# Fitting a minibinder to the strand edge of a DUF1963 protein

An exposed β-strand poses a twofold chemical problem. Its backbone needs hydrogen-bond partners in the correct register, while the side chains around it need partners of suitable size and polarity. On this target, a DUF1963 domain-containing protein, acidic, basic and nonpolar groups sit close together around such a strand.

Target sequence: MYESSLLTPDSLGDLLGLFDFGNGCVTRVHIDDPFTPGGATARVLVDARDREHGWPWIPVEFTMTGLQDYRAEHGKGFSGMLYFDPVLSRFTDETYGDLFYLDFDPVDGPGAYEPVDAGDVVGRSQCFFAAERCSWRALPPTDSPRLRLIGNV

Starting binder, 92 residues: MIIKKLRFELDKGAYPFSNSAVVRLVGEDEEIILFYNYSDSSTEINDEVRKELLLDFYKREYPDAKEVEVEAELVDSSDDSDIFDVTIKIYD

Folding the sequences together gives this model.
Amino acid sequence: MYESSLLTPDSLGDLLGLFDFGNGCVTRVHIDDPFTPGGATARVLVDARDREHGWPWIPVEFTMTGLQDYRAEHGKGFSGMLYFDPVLSRFTDETYGDLFYLDFDPVDGPGAYEPVDAGDVVGRSQCFFAAERCSWRALPPTDSPRLRLIGNV
Amino acid sequence: MIIKKLRFELDKGAYPFSNSAVVRLVGEDEEIILFYNYSDSSTEINDEVRKELLLDFYKREYPDAKEVEVEAELVDSSDDSDIFDVTIKIYD
């Protein structure tokens, strides 16, 4: 079990060194205070494979605080399944200042897909979170609703 | 005792290429979206699975609770979705 760690574009590589999100699944998005931009918090569970412990599926929880904008929609080819690792970008918003854009529906993996502004994420992604701070932690398999349902716990 | 009232929306007939479904629960101060992707067509999101998932979620959110109860009432149904009024009672 891993401690909660700050997630930035510079530290994304550390997370991806620990977990493979390919063929994983966003299972749950929980937004607290969704009608209070800047005061909202998102917690997102994603099933990923643990590279360091023999590749078992485990949930990774992402926490976004100071959440200003988000989307978590079914459709346009997105059903929660990740074909690529998530992409994290930092863009300055004219109204809200610097925000991190965590994209769970990227068109390609980190390094191959580099959005040039917030519009590239907001205008396309079916599952993104724009927040002042992002963090992640690993959780036991029993915390994943999907892994429990399919008997992989 | 904490009482939460939520609108539960189940999207039926998600992708015929996959056994996927989306559940959206909207309350006054929270929103929860559940994505379910199944390869086994015999695994359906039915009343028991829905109640188990909600029960498990709120038990984990309130780990000191002595009991969590989930009640769901179907209030609208269409070819594309079912809508339920859900009451969650969390007993401390």

Initially, the binder's third strand pairs with the target's backbone at Thr27, Val29 and Ile31, and its helix reaches the target's Arg28, Asp143 and Arg148. Each step makes replacements in the binder and compares the result with the incumbent, the best design so far. Every structure, gain, loss and tie described here is computed, not measured.

## 1. Ala21→Leu, Asn37→Pro, Arg60→Phe

In predicted binding, this trio is neither a gain nor a loss, so the starting design stays. Pro37 trades hydrogen bonds to the target's Ser79 for packing on Cys25 and Met81. Phe60 gives up a salt bridge to the target's Asp143 and settles against Arg28 and Pro145. Position 21 makes no steady contact either way. Gains and losses may simply cancel.

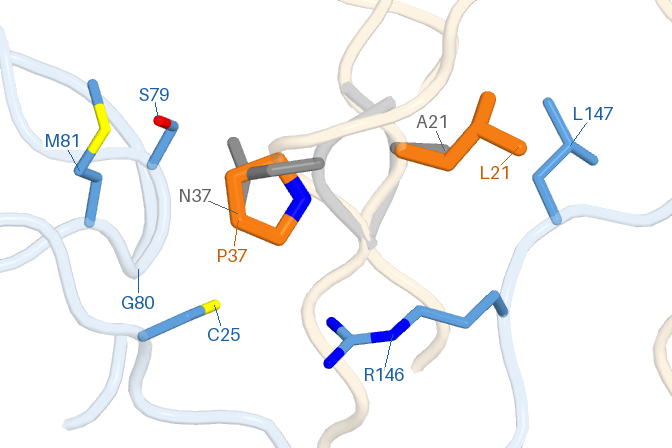
Asn37→Pro and Ala21→Leu with the target's Cys25, Ser79 and Met81; old side chains are gray, new ones orange and target residues blue. Each close-up shows one of several predicted models, with close polar atoms joined by dashes; the description keeps to bonds found in a majority of the models.

## 2. Glu30→Arg, Leu53→Glu, Asp56→Asn

Next to the incumbent, this variant is predicted to bind far worse, with no reliable placement on the target. Glu30 hydrogen-bonds to the target's His30, Leu53 grazes Pro145, and Asp56 forms a salt bridge with Arg148. Neutral asparagine cannot keep that ion pair, which is one possible cost among several.

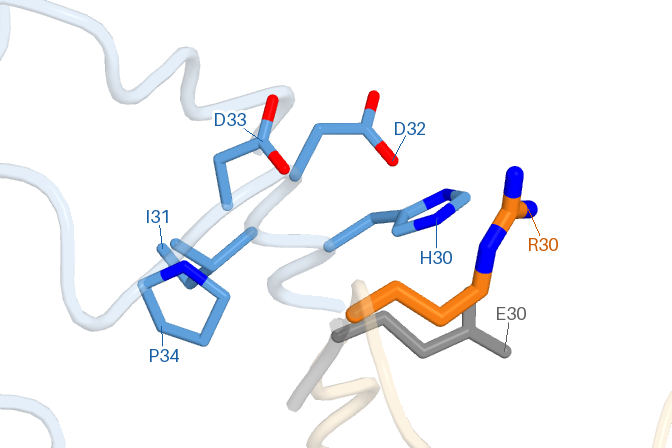
Glu30→Arg with the target's His30, Asp32 and Asp33.

## 3. Arg24→Phe, Tyr38→Phe, Leu53→Ile

Introducing these replacements lowers predicted affinity and leaves the pose uncertain. Arg24 pairs with the target's Glu73 and hydrogen-bonds to the backbone of Ala72, and phenylalanine can do neither. Tyr38 and Leu53 have little contact to lose, so position 24 is the natural suspect, though it is not tested alone.

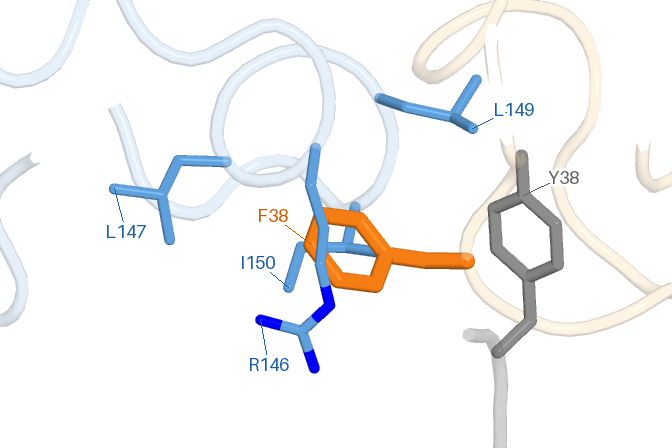
Tyr38→Phe, laid onto the incumbent's pose, with the target's Arg146, Leu149 and Ile150.

## 4. Glu31→Asp, Leu34→Asp, Phe35→Gln

The model estimates that this set greatly diminishes binding, and it finds no dependable pose. Glu31 reaches the target's Pro34 and Tyr70, Leu34 rests on Arg28, and Phe35 lies among Val26, Ala72 and Phe78. Shortening the first and making the others polar probably strips packing from the paired strand.

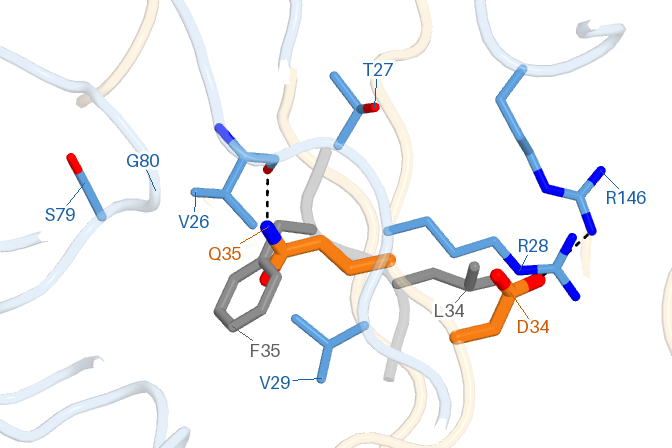
Phe35→Gln and Leu34→Asp with the target's Val26, Thr27 and Arg28.

## 5. Glu28→Lys, Leu34→Asn, Asp56→Glu

With these in place, predicted binding is much weaker, and the binder has no well-defined position. Glu28 only brushes the target's Phe35, and Glu56 keeps the charge that pairs with Arg148. The loss of nonpolar Leu34 against the target's Arg28 is thus a plausible cause.

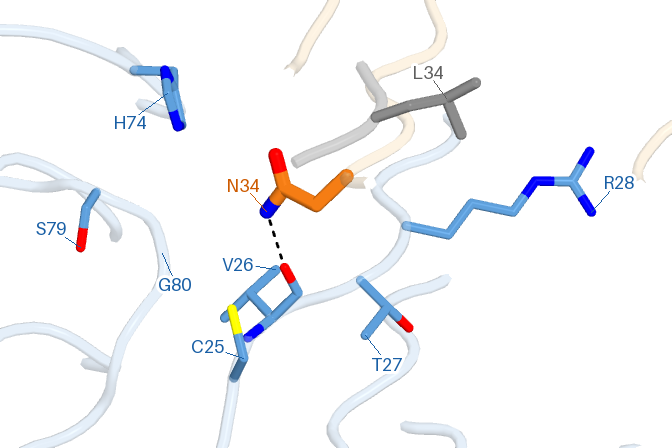
Leu34→Asn with the target's Thr27 and Arg28.

## 6. Ser20→Leu, Glu31→Lys, Ile32→Thr

For predicted binding, this combination is a step backward, again without a trustworthy pose. Lys31 reverses the charge of a group that hydrogen-bonds to the target's Tyr70, and Thr32 offers less nonpolar surface to Arg28 and His30. Leu20 adds bulk where serine skims the target's His74 and Ser79. Any of these could contribute.

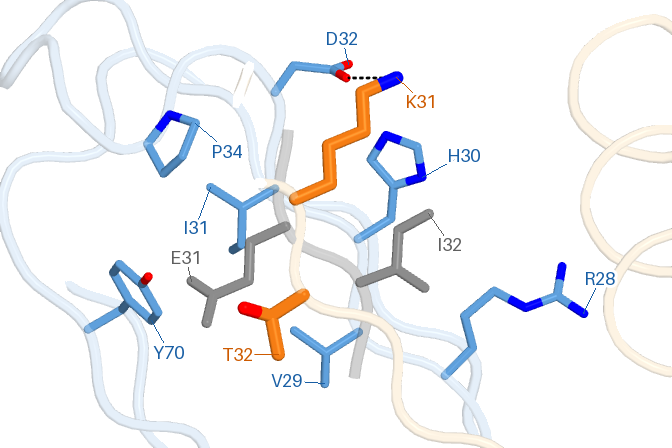
Glu31→Lys and Ile32→Thr with the target's Arg28, His30, Pro34 and Tyr70.

## 7. Ala14→Gln, Leu34→Gln, Phe35→Asp

This variant is expected to bind far worse than the incumbent and cannot be placed reliably. Ala14 has no steady contact, but Leu34 and Phe35 both lie against the target. As in step 4, both become polar, and burying an aspartate where a ring sat is likely to be costly.

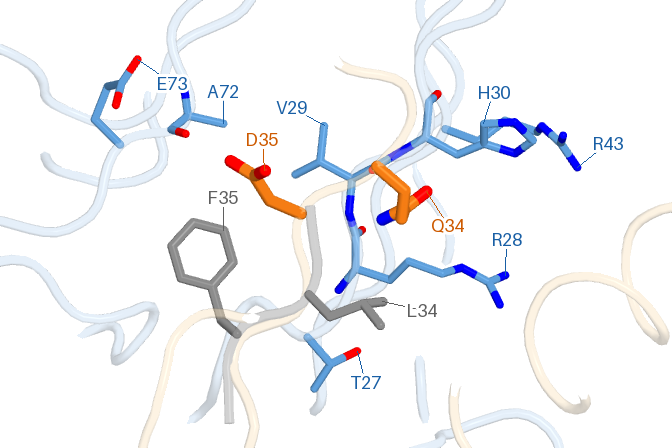
Phe35→Asp and Leu34→Gln, laid onto the incumbent's pose, with the target's Thr27, Arg28 and Ala72.

## 8. Glu30→Leu, Asn37→Tyr, Arg60→Ser

These replacements leave predicted affinity about unchanged, and the incumbent stays. The binder adopts a different pose: Leu30 meets the target's Ile31 instead of His30, Tyr37 lies on Arg148 and Ile150 instead of bonding to Ser79, and Ser60 loses steady contact. The tie therefore says little about these residues in the original arrangement.

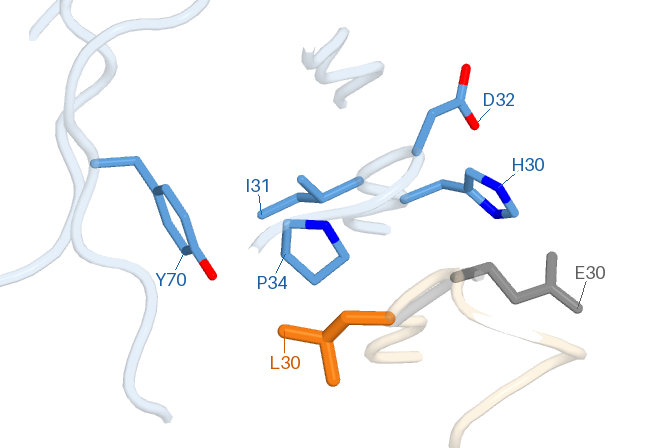
Glu30→Leu with the target's His30, Ile31 and Asp32.

## 9. Glu31→Ile, Phe35→Ile, Glu52→Leu

The model estimates that this trio boosts binding, and it becomes the incumbent. The binder's Ile31 loses the hydrogen bond to the target's Tyr70 but keeps its backbone pairing and its packing on Pro34. Ile35 also stays paired, touching the target's Val26, Thr27 and His74 in place of the ring's wider contacts. Position 52 has no steady contact before or after.

Isoleucine is β-branched and favors strand geometry, so it may steady the pairing edge, although no single replacement can take the credit.

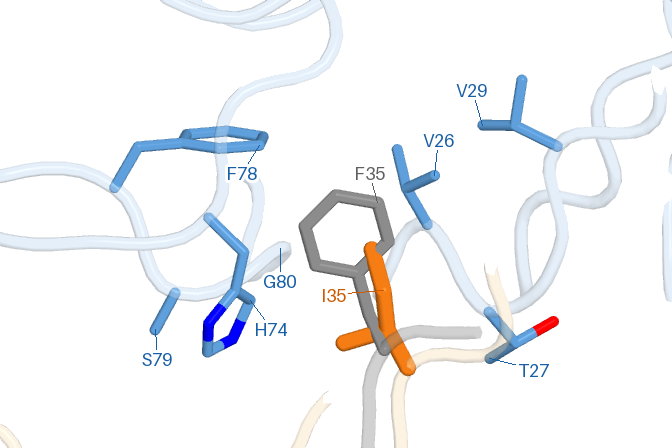
Phe35→Ile with the target's Val26, Thr27 and His74.

## 10. Leu34→Ser

With Ser34 in place, predicted binding is far weaker, and no convincing pose remains. This lone replacement isolates the leucine that rests on the target's Arg28. Arginine has a hydrocarbon stem beneath its charged tip, and leucine probably covers it in a way serine cannot. That reading also fits the losses with aspartate, asparagine and glutamine here.

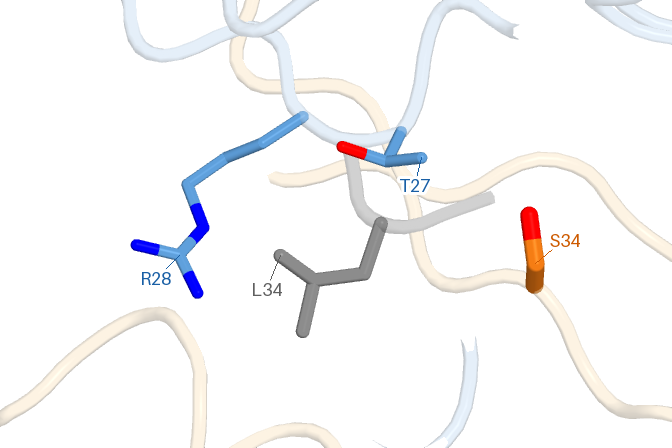
Leu34→Ser, laid onto the incumbent's pose, with the target's Thr27 and Arg28.

## 11. Arg60→Phe

In predicted binding, Phe60 is an improvement, and it is carried forward. In the design it replaces, Arg60 hydrogen-bonds to the target's Thr142; the ring instead packs on Asp143 and Arg148. It plausibly supplies a broad contact surface while removing a positive charge near the target's Arg148. The same replacement was part of the tie in step 1, so its companions or its background seem to matter.

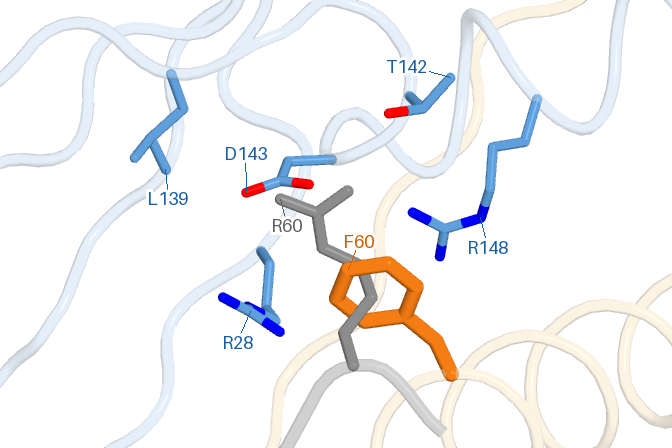
Arg60→Phe with the target's Thr142, Asp143 and Arg148.

## 12. Asn37→Pro, Ser39→Val, Phe57→Tyr

Next to the incumbent, this variant is predicted to bind better, and it takes over. Where Asn37 makes only glancing contacts, Pro37 sits against the target's Cys25 and Arg146. Tyr57 keeps phenylalanine's packing on the target's Arg28 and adds a hydrogen bond to His30, as its hydroxyl allows. Position 39 remains without steady contact, while the binder's Ser20 gains a hydrogen bond to the backbone of the target's Ser79. The benefit belongs to the set.

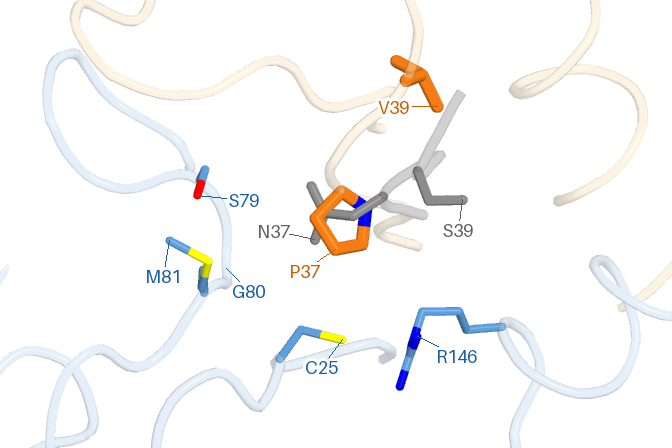
Asn37→Pro and Ser39→Val with the target's Cys25, Met81 and Arg146.

## 13. Ser20→Tyr

Introducing Tyr20 sharply decreases predicted affinity. The hydrogen bond to the target's Ser79 disappears, and the ring finds no steady partner. The pose shifts, pulling the binder's Tyr36, Leu53 and Phe60 off the target's Arg146, Leu149 and Arg148, respectively. A bulky residue seems not to fit here, consistent with the loss in the Leu20 variant.

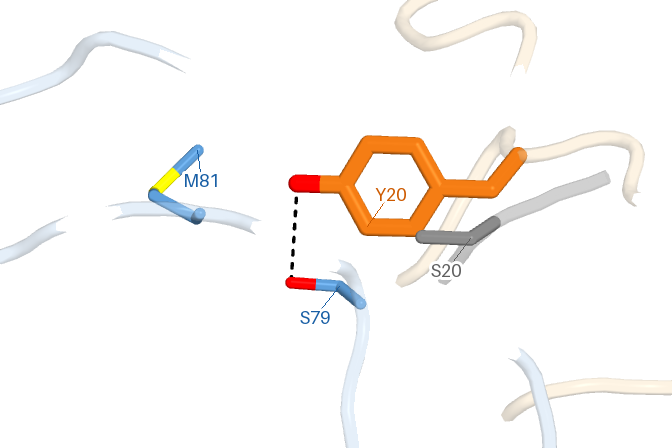
Ser20→Tyr with the target's Ser79 and Met81.

## 14. Ser18→Asp, Val26→Ile, Glu30→Asp

The model estimates that these replacements greatly diminish binding. Asp30 still hydrogen-bonds to the target's His30 and still sits near the like-charged Asp32, while positions 18 and 26 lose only faint contacts. Elsewhere, the binder's Ser20 loses its hydrogen bond, and Tyr57 leaves the target's Arg28 and His30. The local contacts do not explain so large a drop.

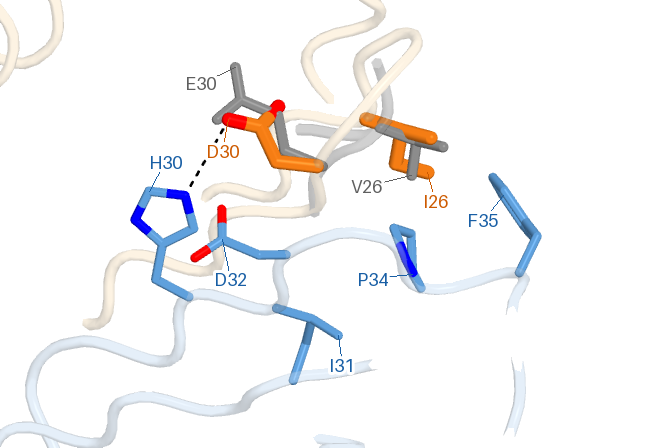
Glu30→Asp and Val26→Ile with the target's His30, Asp32 and Phe35.

## 15. Val22→Asp, Ile32→Phe, Leu53→Gly

With this trio, predicted binding is far weaker, and the binder takes a different pose. Val22, Ile32 and Leu53 pack on the target's His74, His30 and Leu149, respectively, and none of their successors holds a steady contact. Glycine may also loosen the binder's helix.

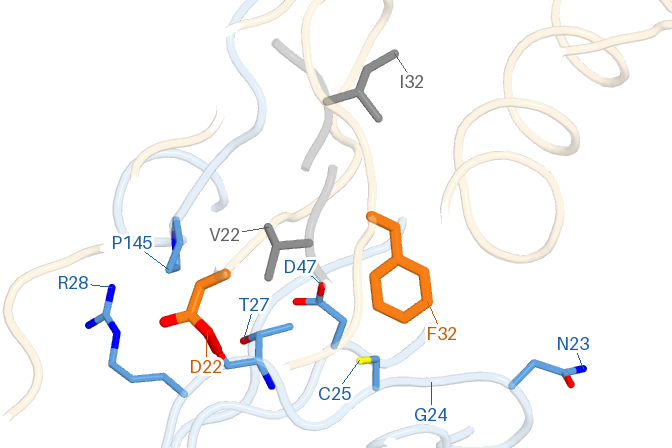
Ile32→Phe and Val22→Asp, with the old binder laid onto the new pose, and the target's Cys25, Thr27 and Arg28.

## 16. Glu28→Leu, Glu30→Asp, Phe60→Leu

In predicted binding, this set is a long step backward, with no reliable pose. Leu60 removes the flat ring that lies on the target's Asp143 and Arg148, Asp30 shortens the partner of His30, and Leu28 alters a marginal contact with Phe35. Their effects cannot be separated.

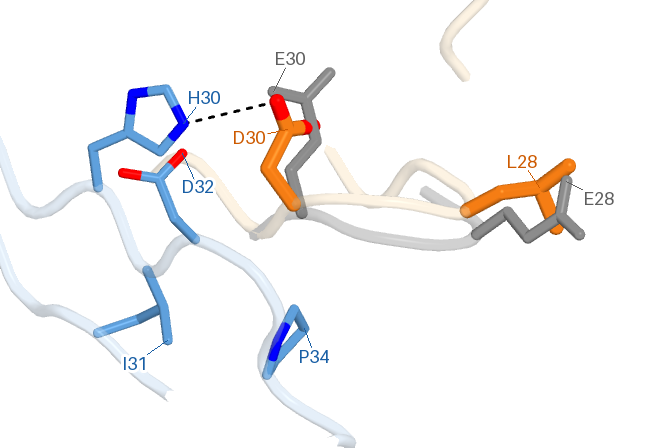
Glu30→Asp and Glu28→Leu with the target's His30, Asp32 and Pro34.

## 17. Tyr15→Leu, Glu30→Asp, Ile35→Leu

This variant is expected to bind far worse than the incumbent, and its placement is unresolved. Tyr15 lies on the target's Gly75, and Ile35 on Val26 and Thr27. Leucine changes the shape of both contacts, but Asp30, shared with the losing variants of steps 14 and 16, could equally be responsible.

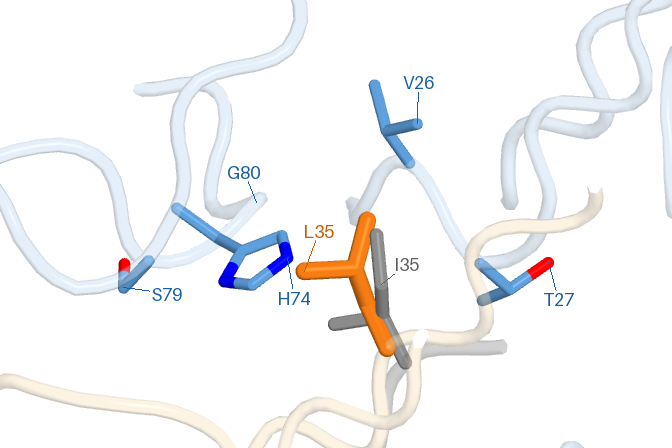
Ile35→Leu with the target's Val26, Thr27 and His74.

## 18. Gly13→Glu, Glu30→Ile, Ile31→Leu

These replacements greatly decrease predicted affinity and yield no credible pose. Ile30 cannot make glutamate's hydrogen bond to the target's His30, and Leu31 gives up β-branching beside Pro34. Glu13 may also constrain the loop that brushes the target's Lys76.

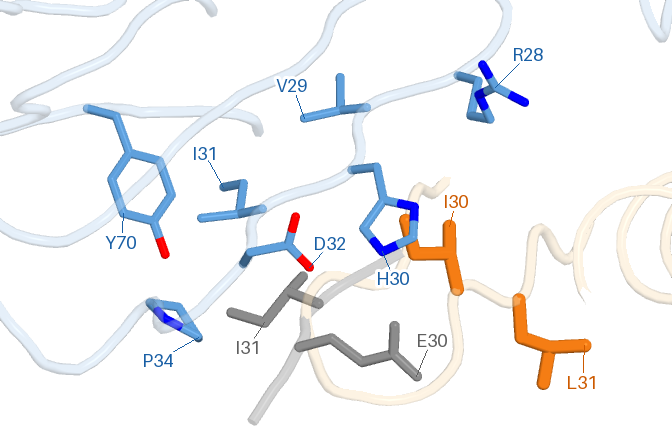
Ile31→Leu and Glu30→Ile, laid onto the incumbent's pose, with the target's His30, Ile31 and Pro34.

## What this target wants from a binder

The best design is the one from step 12, which carries Glu31→Ile, Phe35→Ile, Asn37→Pro, Ser39→Val, Glu52→Leu, Phe57→Tyr and Arg60→Phe. It is predicted to bind far better than the starting design, with a confidently modelled interface.

Final binder: MIIKKLRFELDKGAYPFSNSAVVRLVGEDEIIILIYPYVDSSTEINDEVRKLLLLDYYKFEYPDAKEVEVEAELVDSSDDSDIFDVTIKIYD

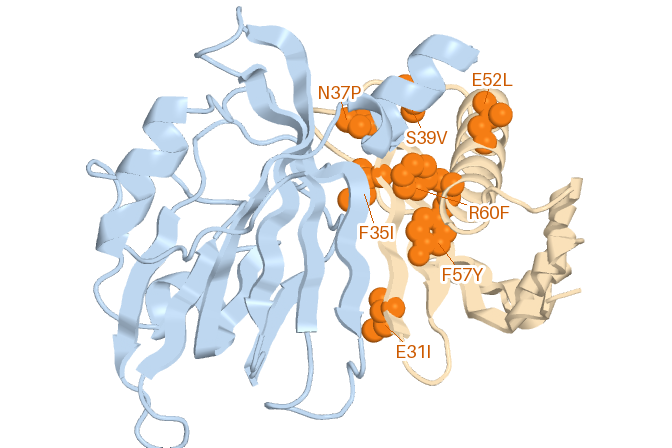
The whole final complex, with the target pale blue, the binder pale orange and the side chains that differ from the start as orange spheres.

The predictions favor a largely nonpolar binder strand whose positions 31, 33 and 35 pair with the backbone of the target's Ile31, Val29 and Thr27. Isoleucine serves at all three, with Ile32 against the target's His30 and Pro37 against Cys25. On the binder's helix, they favor Leu53 on the target's Leu149, an aromatic residue at 57 over Arg28, and acidic Asp56 and Glu61 opposite Arg148 and Arg28.

The firmest evidence comes from single replacements, which favor leucine at 34 on the target's Arg28, phenylalanine at 60 against Asp143 and Arg148, and a small serine at 20 beside Ser79. Glu30 is also worth keeping for its bond to the target's His30, although it was only changed in combination.

The predictions argue against polar side chains at binder position 34 and bulk at 20. More tentatively, they disfavor polar residues at 35, aspartate at 30, and leucine in place of isoleucine at 31 or 35.